The target is a bacterial 3-keto-disaccharide hydrolase domain-containing protein.

Target sequence: MAELGEIIFKDDFESGEDWTVPQSDRGEINISNGEINIIINEPGSFFIGTLEKPDLQDFYAEISASPILCSPQDEYGFLFRVSGRNQYYRFLLNCEGQIRLDSISGETGTILYPWTRSASVPVGAPSISTISVLAVADQIHVFINGVQQFTVRDQQLLVGSFGVYAHSVGDTAVTISYSDFIVREVLPKE

Starting minibinder: ELEEVFLVEIYEHYNGDGDGDPNEFTVGIYTEEELEKLLKENKESDDEDYSATIFSSPLYIPR

Predicted structure:
Amino acid sequence: MAELGEIIFKDDFESGEDWTVPQSDRGEINISNGEINIIINEPGSFFIGTLEKPDLQDFYAEISASPILCSPQDEYGFLFRVSGRNQYYRFLLNCEGQIRLDSISGETGTILYPWTRSASVPVGAPSISTISVLAVADQIHVFINGVQQFTVRDQQLLVGSFGVYAHSVGDTAVTISYSDFIVREVLPKE
Amino acid sequence: ELEEVFLVEIYEHYNGDGDGDPNEFTVGIYTEEELEKLLKENKESDDEDYSATIFSSPLYIPR
């Protein structure tokens, strides 16, 4: 496993000027009270908030995710190596305890790890989990509350930033809150 | 005896100006011919304010 170095980026969500967020009458992303919040008022849509920096290939990142209001099939997640509106890896959780990993490269989506039940993922809302991603070259390791979920190899996306995601898959409103985002450098092994 | 079809997920991004269209998700079952048509039409699209990312997975159903 890689050796971790210093924190190179941190967001406690006391201000929100770093994040690019959508404008829509069906939902919003706002930053308040130490959280970035995704609120979907009308079902059927997905929402993404992103950072342009830091721009990294190798990193350890973690973020706390808290579904506040969601139906079982509704989704939340963490984006990494974000280099465009549809150029990123997407780690997904749903509110019935499943996880998934996607690679999104323009017109083509690839499921790298299909929907799979995880004992580490809370069922329902409200709940909170810490999502961690260790990315080193083509290897992606995903953890929930410090418990490794899987490792995959993929070479489609090499470098980029980060984001947050929510999706009302069912027919009800969704609220997902994120907090305590940090990124650490990954040190070369000798 | 089984027939191959595809579970297709479509994530539509709208980069339009302001309060218009949100990002949309649809899912459906496609034949191979329908999927090939969808992929071709999507690749040939040149709309600056719209893009679609398509996932497909094979399913095997009884004939």

All the structures and binding effects that follow come from computation, and none has been measured.

Q: What does T53->L, in the binder's third strand, do to the starting design?

A: The swap is predicted to be very harmful. T53 rests against the target's I104, E107 and T108 and donates a hydrogen bond to the backbone of G106. With leucine there, the binder cannot be placed reliably on the target. Leucine is longer and has no hydroxyl, so it may both crowd the site and leave that backbone without a partner. The starting design remains the current lead.

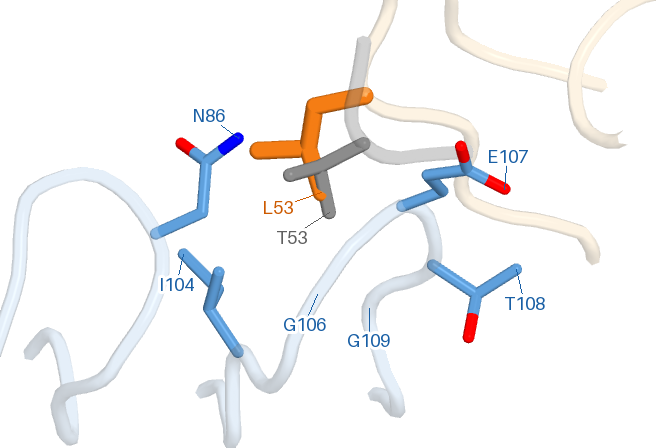
T53->L near the target's I104, G106, E107 and T108, with the old side chain in gray, the new one in orange and target residues in blue. Here and below, any dashes link polar atoms that lie close in one sampled model; the text goes by what most predictions agree on, which may be fewer bonds.

Q: How does a mutant with E9->R in the first strand and N42->S in the helix compare?

A: It ranks far lower and is set aside. The binder's E9 forms a salt bridge with the target's R100, while N42 only grazes the target's E107. The mutant has no dependable binding position. Placing one arginine opposite another is a plausible cause, though this pair of swaps cannot separate the effects of the two positions.

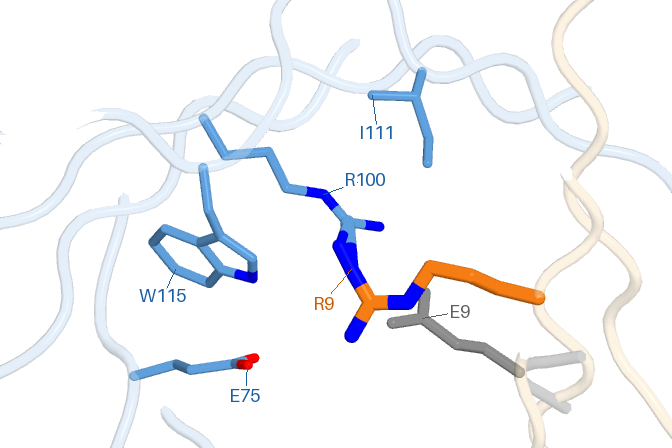
E9->R with the target's E75, R100, I111 and W115.

Q: What about E9->K on its own?

A: This is predicted to be very harmful, and E9 stays. The salt bridge to the target's R100 gives way to a model with no settled placement for the binder. Lysine, like arginine, turns a negative side chain into a positive one, probably replacing attraction with repulsion. Charge reversal here is enough for a large predicted loss without any change to the helix.

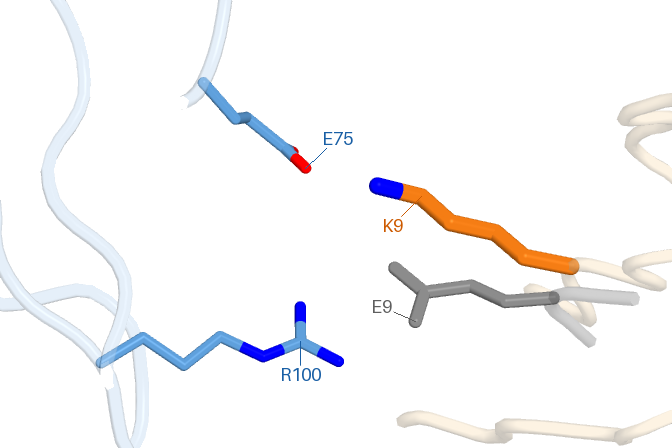
E9->K with the target's E75 and R100.

Q: How does N42->L, in the helix, fare?

A: The mutant ranks lower and is dropped. N42 brushes the target's E107, whereas L42 makes no lasting contact, and the whole binder shifts. Its E9 leaves the target's R100 for R90, coming close to the like-charged D102. The binder's Y11 and H13 lose their packing against the target's R90 and F46, respectively. A new salt bridge from binder D21 to target R85 apparently does not compensate. Why such a peripheral swap moves the binder is unclear.

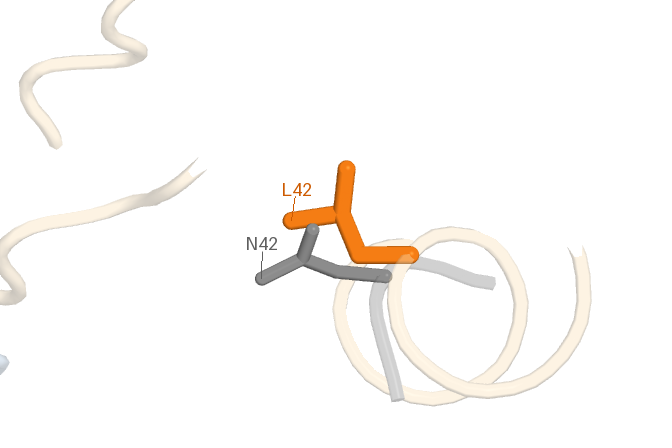
N42->L, with the old binder laid onto the new pose and no target residue near enough to draw.

Q: Does N15->Q, in the loop after the first strand, make a difference?

A: It is predicted to be harmless, with no real gain, so the current lead stands. N15 lies against the target's R85, and the longer glutamine forms a hydrogen bond with that residue. An extra hydrogen bond need not improve a design, perhaps because polar groups can already make similar bonds with water.

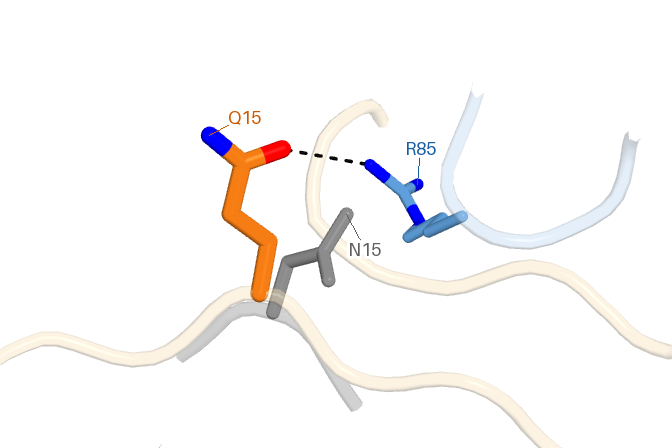
N15->Q beside the target's R85.

Q: What happens with N23->L, just before the binder's second strand?

A: The prediction is that it is harmful, and it is not kept. N23 engages the target's F46 by packing against it and by hydrogen bonding to its backbone through both main chain and side chain. L23 merely skims the target's R26 and G44. The binder's P22 picks up contacts with the target's R26 and F46, but binder H13 loses its hold on R85, and binder E24 loses its salt bridge to R26. Leucine is about the size of asparagine, which suggests that the amide is what is missed.

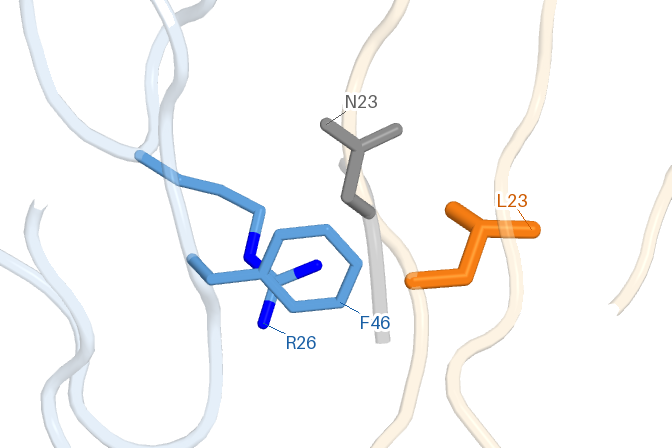
N23->L with the target's R26 and F46.

Q: What is the effect of the loop swap G18->T?

A: The mutant ranks about level with the current lead, which stays. G18 has a faint contact with the target's Q23, and T18 has no consistent partner. Elsewhere, the binder's Y11 gains a hydrogen bond to the target's R90. The loop seems able to take a side chain here without benefiting from it.

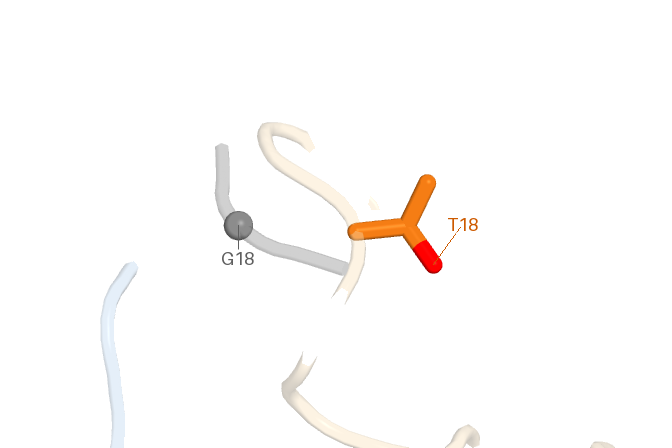
G18->T, with no target residue close enough to show.

Q: How does N23->I turn out?

A: It ranks far lower and is discarded. In place of N23's hydrogen bonds and packing with the target's F46, there is no trustworthy model of the complex. Isoleucine lacks the amide, as leucine does, and it also branches next to the backbone. That may make the local main-chain shape harder to adopt and account for the larger penalty.

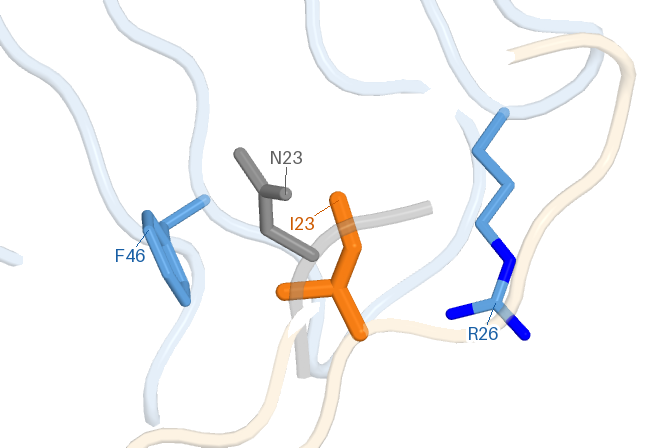
N23->I with the target's R26 and F46.

Q: Does it matter if the loop loses a negative charge through D19->N?

A: The swap is predicted to be harmless, and the current lead is unchanged. Neither residue keeps up a contact with the target, so this charge appears to contribute little. The hydrogen bond from binder Y11 to target R90 turns up again, still without improving the rank.

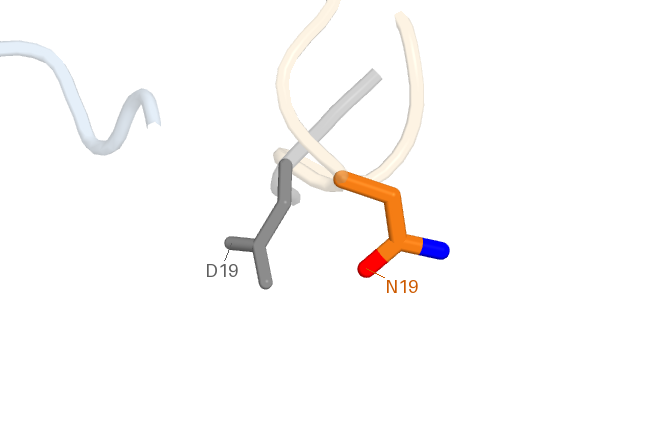
D19->N, with no target residue within drawing range.

Q: What comes of P22->A, near the end of the same loop?

A: It is predicted to be helpful, and this mutant becomes the current lead. P22 leans on the target's R26, which A22 contacts only lightly. Next door, however, the binder's D21 gains backbone hydrogen bonds with the target's Q23 and S24. Binder Y11 also bonds to target R90, while binder H13 loses its bond to the backbone of target R85.

Proline restricts the main chain, so removing it may let the loop settle against the target. The Y11 bond is a less likely explanation, since it also appears in mutants that bring no gain.

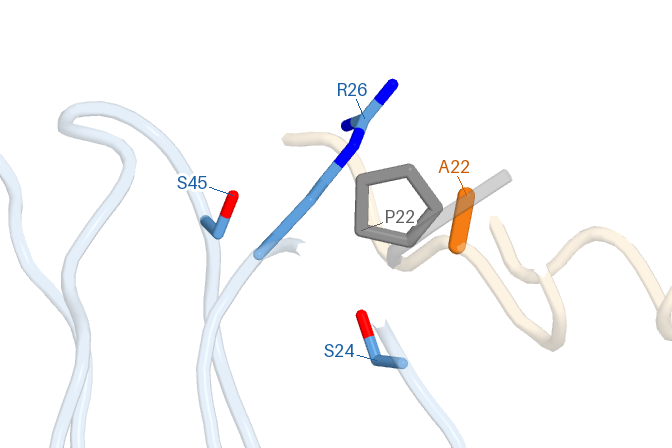
P22->A with the target's S24, R26 and S45.

Q: With A22 in place, what does E9->M do?

A: It ranks lower than the current lead, so glutamate is retained. The salt bridge to the target's R100 is replaced by weak contacts with R100 and I111. Methionine has a similar reach but no charge. Alongside the lysine and arginine mutants, this suggests that losing the attraction has a cost and that reversing the charge costs more.

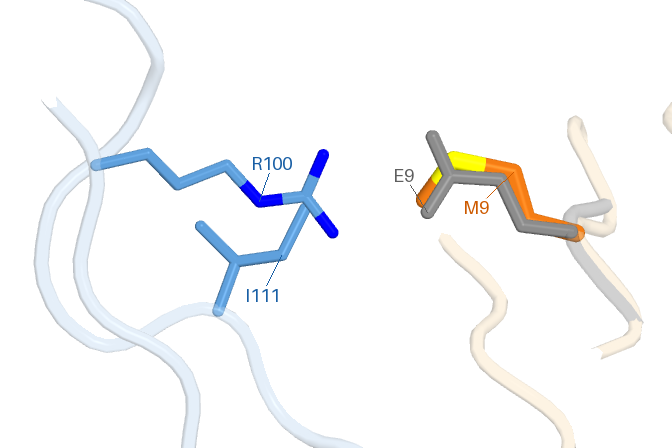
E9->M with the target's R100 and I111.

Q: How do L39->A in the helix and A52->Q in the third strand perform together?

A: The pair is predicted to be harmful, and neither is adopted. Position 39 has no regular contact with the target before or after, and position 52 stays in slight contact with the target's G106 and E107. The contacts therefore do not explain the loss. Trimming the leucine could loosen the binder's own core, or glutamine could fit poorly, but neither swap is tested alone.

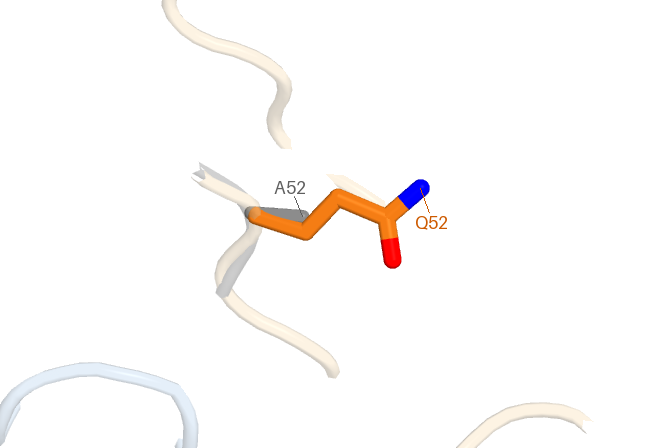
A52->Q, with no target residue near enough to include.

Q: What follows from combining H13->N in the first strand with T53->S in the third?

A: Together they are predicted to be harmless, leaving the current lead in place. N13 sits against the target's R85 as H13 does. S53 keeps the hydrogen bond to the backbone of the target's G106 but gives up threonine's packing with I104, E107 and T108. The binder's long loop trades some contacts, gaining at the target's R26 and losing a bond to Q23. Set beside the leucine mutant, this hints that a small side chain with a hydroxyl is what suits position 53.

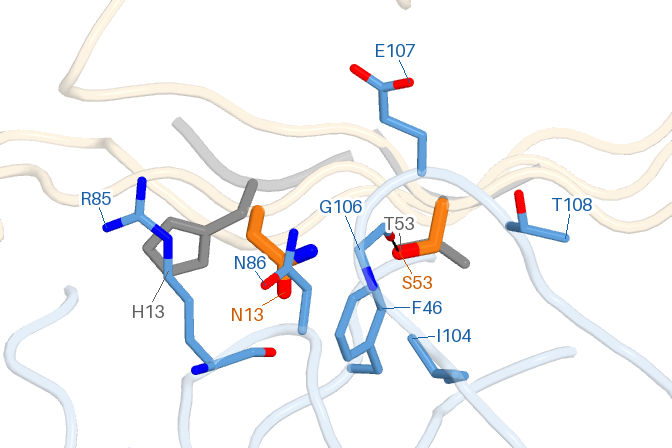
T53->S and H13->N with the target's F46, R85, N86, I104, G106, E107 and T108.

Q: And H13->Q together with S51->Y, in the third strand?

A: This mutant ranks about the same and is not carried forward. Where H13 lies against the target's R85, Q13 hydrogen bonds to that residue's backbone and meets F46. S51's hydrogen bonds to the target's R85 and N86 are exchanged for packing between Y51 and R85. Either both swaps matter little or their effects cancel.

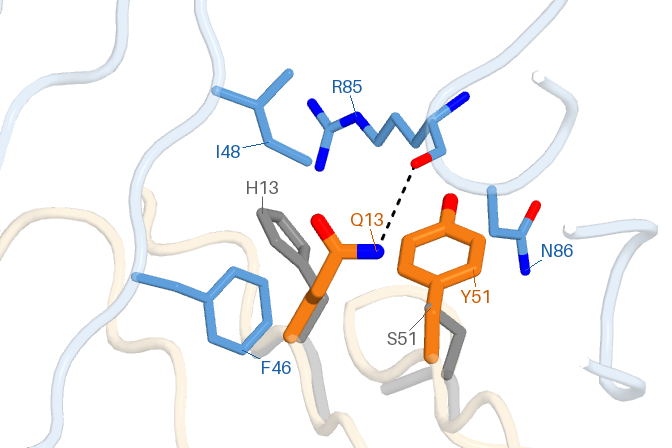
H13->Q and S51->Y with the target's F46, I48, R85 and N86.

Q: What is the result of E12->Y in the first strand plus N15->F in the following loop?

A: The mutant ranks far higher and takes over as the current lead. Y12, like E12, only grazes the target's F46. N15 hydrogen bonds to the target's R85 in the previous lead, while F15 lies against both R85 and N86. The binder's H13 now also contacts the target's N86 and hydrogen bonds to Y88 and the backbone of R85. Bonds from binder D21 to target Q23 and from binder S51 to target R85 are lost.

An aromatic ring offers a broad surface to arginine and asparagine, which could explain why this pair helps where glutamine at 15 does not. Tyrosine at 12 might also steady the strand, so neither swap can claim the gain alone.

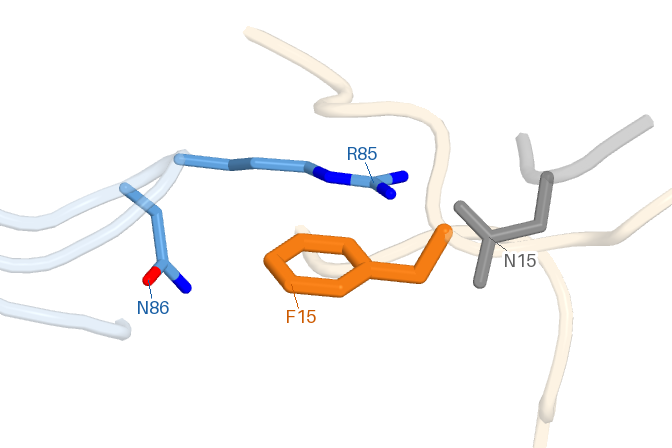
N15->F with the target's R85 and N86.

Q: On this background, how does N23->H do?

A: It is predicted to be very harmful, and asparagine stays. H23 still lies against the target's F46 and makes a main-chain hydrogen bond to it, but asparagine's side-chain bond to the F46 backbone is gone. The binder's Y14 also loses its backbone bond to the target's R85. All three replacements at 23 rank lower, which points to a need for the amide's particular geometry, something a polar ring does not seem to supply.

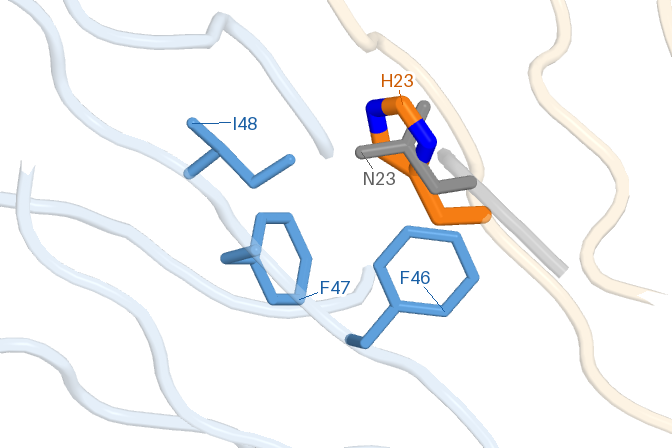
N23->H with the target's F46, F47 and I48.

Q: What does A52->G change?

A: The swap is predicted to be harmless but no improvement, so A52 is kept. Both residues have only marginal contact with the target's G106 and E107, and the methyl group appears to add little.

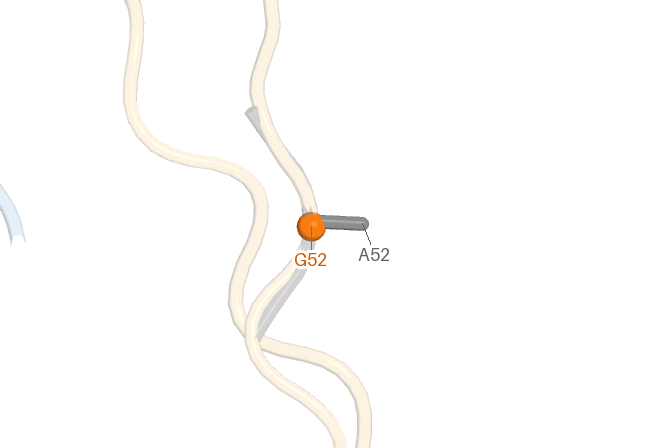
A52->G, with no target residue close enough to appear.

The best design overall carries E12->Y, N15->F and P22->A. It ranks far higher than the start, and its interface is modelled with confidence.

Final sequence: ELEEVFLVEIYYHYFGDGDGDANEFTVGIYTEEELEKLLKENKESDDEDYSATIFSSPLYIPR

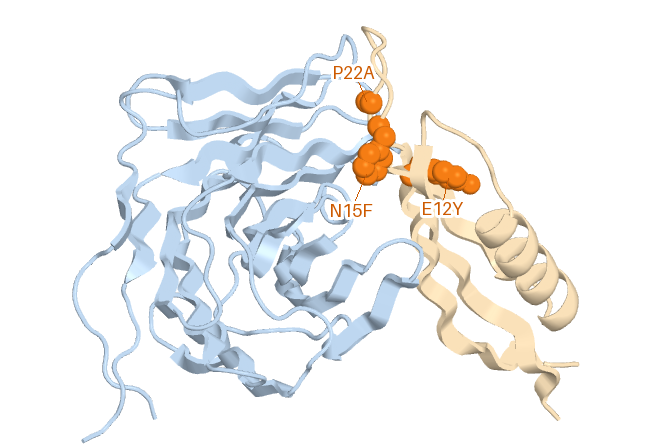
The final complex, with the target in pale blue, the binder in pale orange and the side chains that differ from the start as orange spheres.

For this target, the predictions favor keeping three polar anchors on the binder: a negative charge at 9 facing the target's R100, asparagine at 23 bonded to the backbone of F46, and a small hydroxyl-bearing residue at 53 bonded to the backbone of G106. They also favor alanine over proline at 22, and the aromatic pair Y12 and F15, with F15 covering the target's R85 and N86.

The rest of the modelled interface includes binder Y11 against the target's F46 and R90, binder E24 paired with target R26, and binder F25 against target H167. The binder's I54 makes backbone bonds with the target's E107 and G109, and its F55 spreads over D102, I104 and G109 to I111. These binder positions are never varied, so their needs are untested. Binder positions 13, 18, 19 and 51 appear more tolerant, though 13 and 51 are changed only in paired swaps.

The predictions argue against a positive or uncharged residue at 9, leucine, isoleucine or histidine at 23, leucine at 42 or 53, and the combination of A39 with Q52.